Designing a minibinder against Geodia cydonium thioredoxin

The target was thioredoxin from Geodia cydonium: MVNFLKTKADFDQALKDAGDKLVVIDFTASWCGPCQRIAPKYVEMAKEFPDVIFYKVDVDENDETAEAEKIQAMPTFKFYKSGKALSDYVQGANEAGLREKIKKNK

The starting binder had 76 residues: DEEELREHARELVRRFRRRGINRRQRRRLLIRFRVYRENGYDGFVEFLFEAVEEEEDPDLYRFVLEAYEEFEREEQ

The site had two kinds of surface. One was largely nonpolar, around target W31 and P34, and was met by binder H8, R32, V35, Y36 and N39. The other was acidic, made of target D60, E61, D63, E64 and E67, and faced arginines from the binder's first two helices. Every structure and outcome here was predicted by computer, and none was checked by experiment. Each variant changed the binder that was the best so far, which we will call the current lead.

1. We began with R to K at position 19, Y to H at position 36 and N to E at position 39, and the complex was predicted to be tighter than with the starting binder. K19 kept a salt bridge to target D63 and a hydrogen bond to the target D60 backbone, but lost the bridge to target E61. H36 only grazed target W31, where tyrosine had rested. E39 stayed against target P34 and added a salt bridge to target R37. That charge pair may have helped, though no change was tested alone. All three were carried forward.

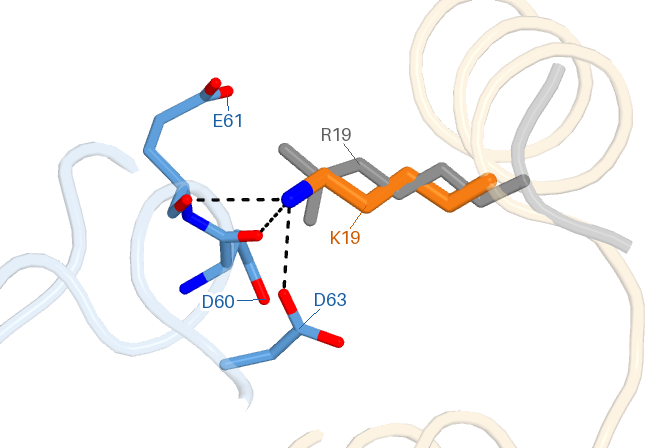
R to K at position 19 beside target D60, E61 and D63, with the old side chain gray, the new one orange and target residues blue. These views use one predicted model apiece and draw its polar contacts as dashes; the text follows the consensus of the predictions, so the two can differ.

2. For R to M at position 32, the predicted effect on binding was unfavorable. Arginine had lain against target W31, and with methionine the binder could not be placed reliably. A flexible nonpolar chain was apparently no substitute, even beside an aromatic ring.

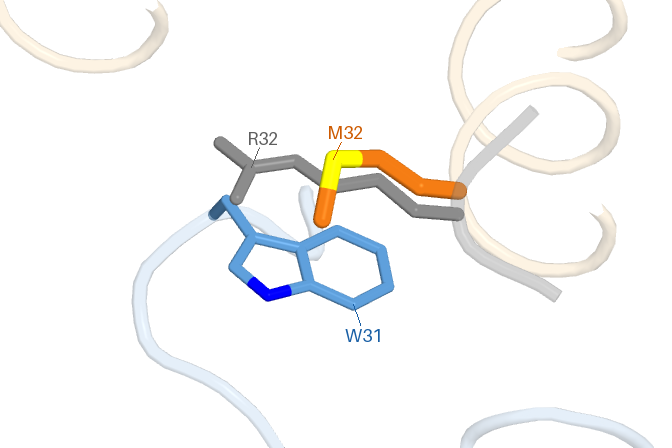
R to M at position 32, with target W31.

3. The variant with L to A at position 12 outperformed the current lead in predicted binding, and replaced it. Neither residue, in the first helix, made steady contact with the target. Elsewhere, binder K19, V35 and H36 gained packing against target E61, M74 and W31 respectively, while K19 lost its hydrogen bond to target D60. The smaller side chain may have let the helices settle differently.

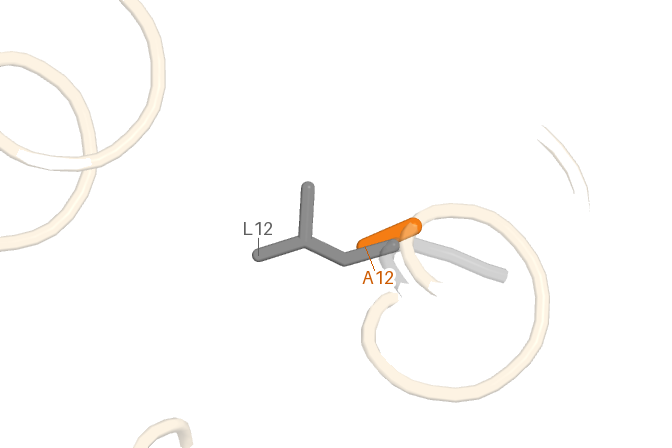
L to A at position 12, with no target residue close enough to draw.

4. What V to A at position 35 did to predicted binding was leave it about as it was. Alanine in this second-helix position still touched target W31 but no longer reached target M74. Binder R28 also left target V59, and binder E39 lost its bridge to target R37. The contacts did not explain why these losses cost so little. Valine stayed.

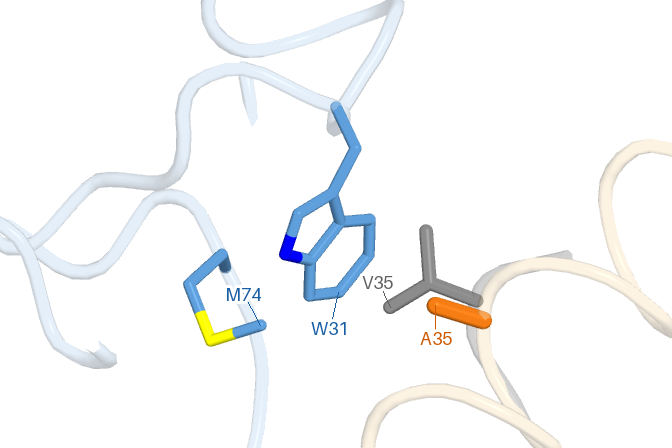
V to A at position 35, with target W31 and M74.

5. With R to Y at position 27, R to F at position 32 and H to W at position 36, the complex was predicted to be far looser than with the current lead. R27 had formed a salt bridge with target E67, while R32 and H36 had touched target W31. No dependable arrangement emerged afterwards. Three bulky rings may have crowded the second helix's face, but no single one could be blamed.

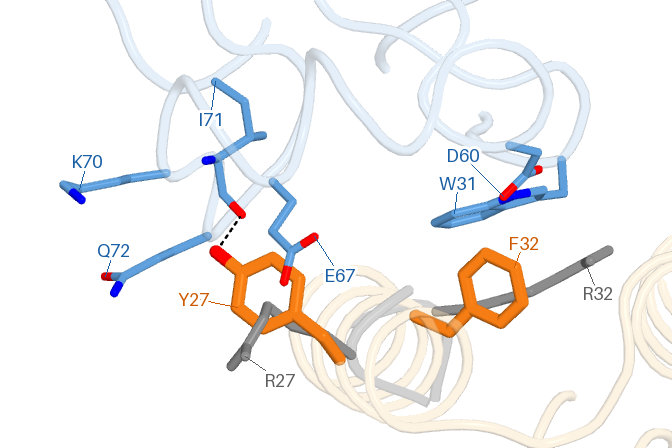
R to Y at position 27 and R to F at position 32, with target residues including W31, D60 and E67.

6. For R to L at position 28, the computed effect on binding was favorable. Leucine kept the contact with target V59, giving up a salt bridge to target E67 and a hydrogen bond to the target I71 backbone. Among other shifts, binder R24 now paired with target E67 and binder I31 reached target A73, while binder V35 left target M74. A compact nonpolar residue probably suited the target's valine, with R24 taking over the charge pairing. This became the current lead.

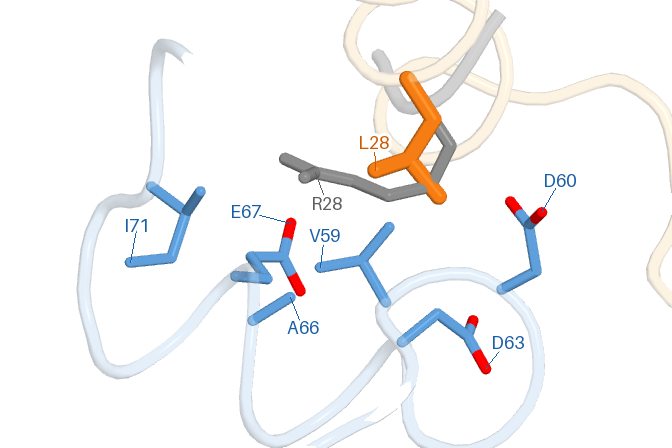
R to L at position 28, with target residues including V59, E67 and I71.

7. The combination of R to F at position 15, R to D at position 18 and R to W at position 32 fell far below the current lead in predicted binding. R15 and R18 had formed salt bridges with target D60 and E61, and R32 had leaned on target W31. The variant found no convincing placement. Removing positive charges and adding a negative one beside an acidic patch was a plausible cause, though the tryptophan could also have contributed.

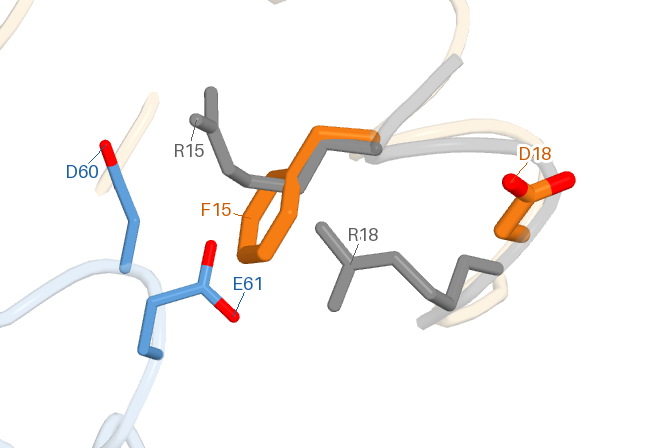
R to F at position 15 and R to D at position 18, laid onto the earlier design's pose, with target D60 and E61.

8. What R to G at position 32 did to predicted binding was weaken it greatly. Glycine left no side chain to cover target W31, and the binder's position became uncertain. Lost packing or glycine's tendency to loosen a helix could have been responsible, at least with these neighboring residues.

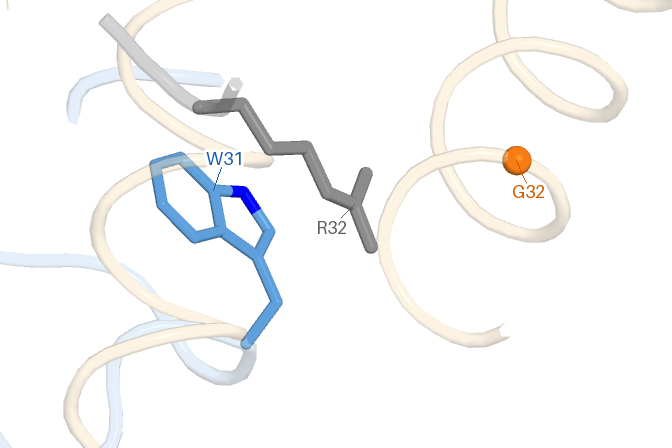
R to G at position 32, laid onto the earlier design's pose, with target W31.

9. With R to Q at position 32, the modelled complex was about as tight as with the current lead. Glutamine lay against target W31 as arginine had. This suggested that positive charge was dispensable here, and that a long side chain with a polar tip would serve. Arginine was retained.

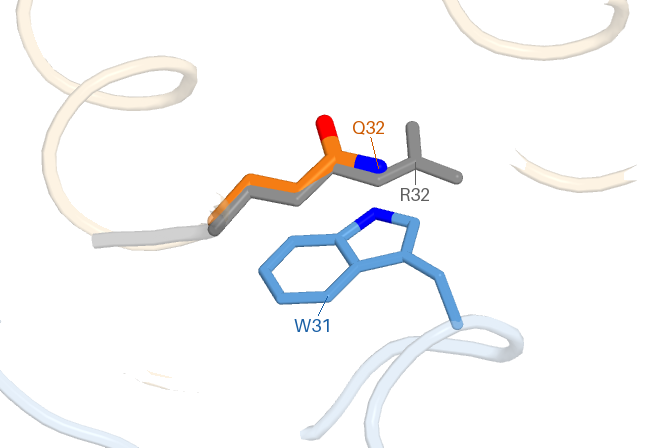
R to Q at position 32, with target W31.

10. For R to H at position 18, the predicted effect on binding was neutral. The salt bridge to target E61 disappeared, and histidine made no lasting contact. That bridge seemed to add little, as is common for charge pairs exposed to water. The current lead stood.

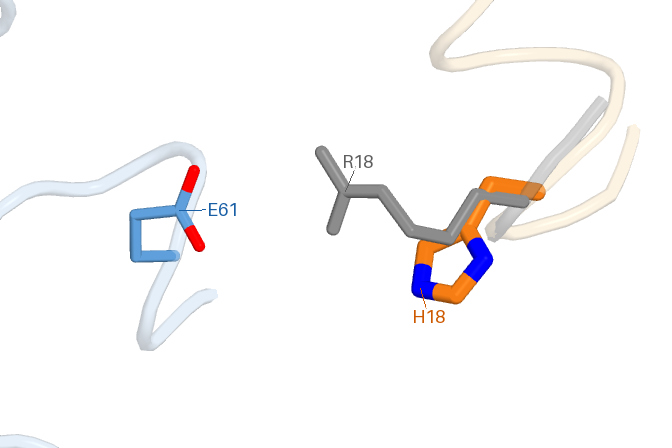
R to H at position 18, with target E61.

11. The variant with R to K at position 24 underperformed the current lead in predicted binding. Arginine had bridged both target D63 and E67 while touching target E64. Lysine kept only the D63 bridge and lost touch with E64. The charge was unchanged, so arginine's broad, branched tip was probably better at spanning two acids.

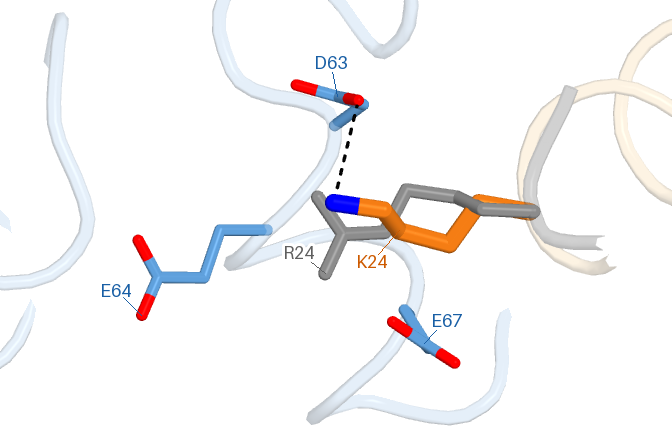
R to K at position 24, with target D63, E64 and E67.

12. Together, K to R at position 19, R to G at position 32 and V to A at position 35 left predicted binding about where it was. R19 kept the bridge to target D63, G32 only brushed target W31 and M74, and A35 met M74 instead of target W31 and C32. The whole binder shifted: its H8 and E11 reached target Q36 and S30, while its R24 and Q25 lost contacts on the acidic patch. The new placement may have offset a glycine that was so costly alone. None of these changes was kept.

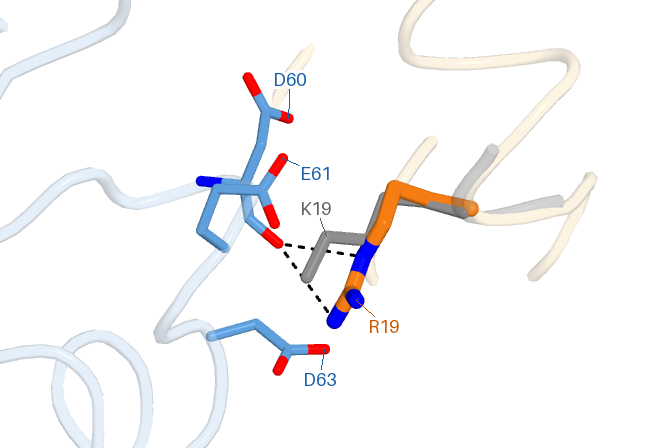
K to R at position 19, with the old binder laid onto the new pose, beside target D60, E61 and D63.

13. With R to Q at position 27, the complex was expected to be about as tight as with the current lead. By now arginine only skimmed target E67 and I71, so there was probably little to lose. Glutamine made no steady contact, although binder V35 gained one with target P34. The change was not adopted.

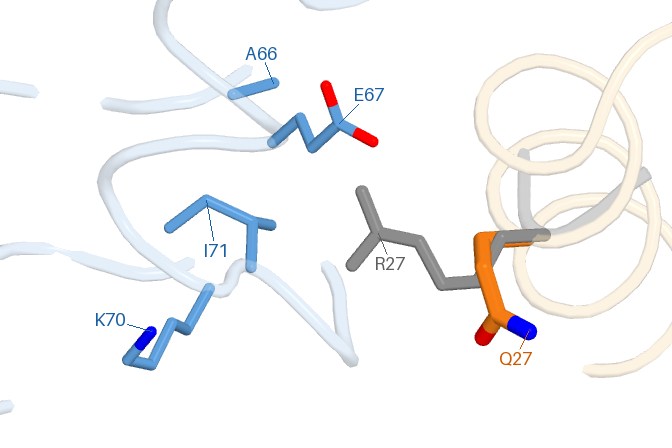
R to Q at position 27, with target A66, E67, K70 and I71.

14. For E to W at position 39, the computed effect on binding was unfavorable. Tryptophan rested against target P34 and R37 but could not form glutamate's salt bridge, and binder I31 lost contact with target A73. A matching charge appeared to be worth more here than a large ring.

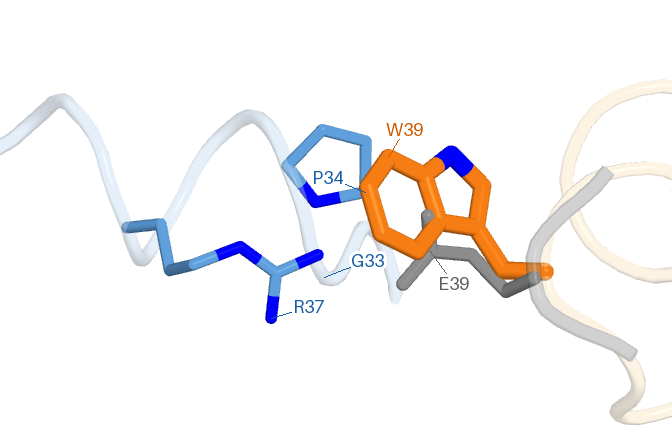
E to W at position 39, with target G33, P34 and R37.

15. The variant with R to F at position 27 trailed the current lead in predicted binding. Phenylalanine settled against target I71 and Q72, where arginine had made little contact, but binder I31 came away from target A73 and M74. The ring may have gained its contacts at the expense of more useful ones a helical turn away.

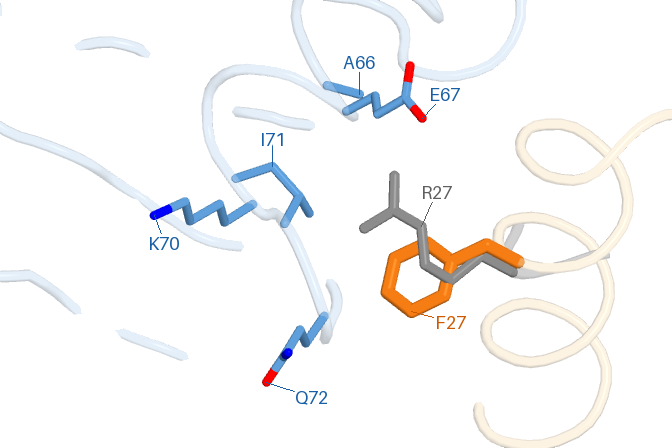
R to F at position 27, with target residues including E67, I71 and Q72.

16. What Y to E at position 41 did to predicted binding was strengthen it, and the change was kept. This loop position had no steady target contact before or after. Binder V35 gained contact with target P34, and binder H36 lost its contact with target W31. These shifts did not clearly explain the gain.

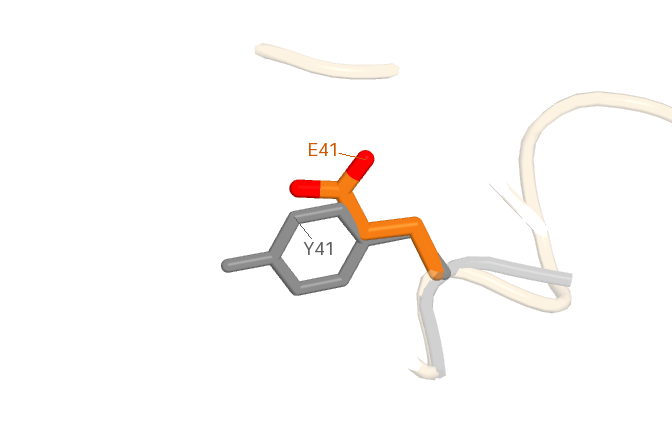
Y to E at position 41, with no target residue close enough to draw.

The best design overall was variant 16, which carried A12, K19, L28, H36, E39 and E41 and was predicted to bind far better than the start: DEEELREHAREAVRRFRRKGINRRQRRLLLIRFRVHREEGEDGFVEFLFEAVEEEEDPDLYRFVLEAYEEFEREEQ

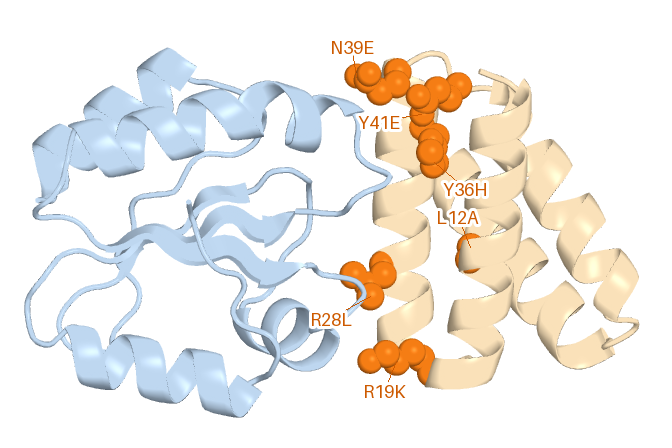
The final complex, with the target pale blue, the binder pale orange and the side chains that differ from the start as orange spheres.

So what did this target want? At its acidic patch, the predictions favored a positively charged binder face: R15 against target D60 and E61, K19 against target D63, and arginine rather than lysine at position 24, spanning target D63 and E67. Binder Q25 added a hydrogen bond there. They favored modest nonpolar side chains along the second helix, with L28 on target V59, I31 on target Q72, A73 and M74, and V35 on target W31, C32 and P34, although alanine was tolerated at position 35. Binder position 32 did best with arginine or glutamine against target W31, and position 39 with glutamate facing target R37. Away from the interface, binder A12 and E41 were preferred.

The predictions argued against methionine or a lone change to glycine at binder position 32, phenylalanine at position 27, tryptophan at position 39, and trading several interface arginines for aromatic residues at once.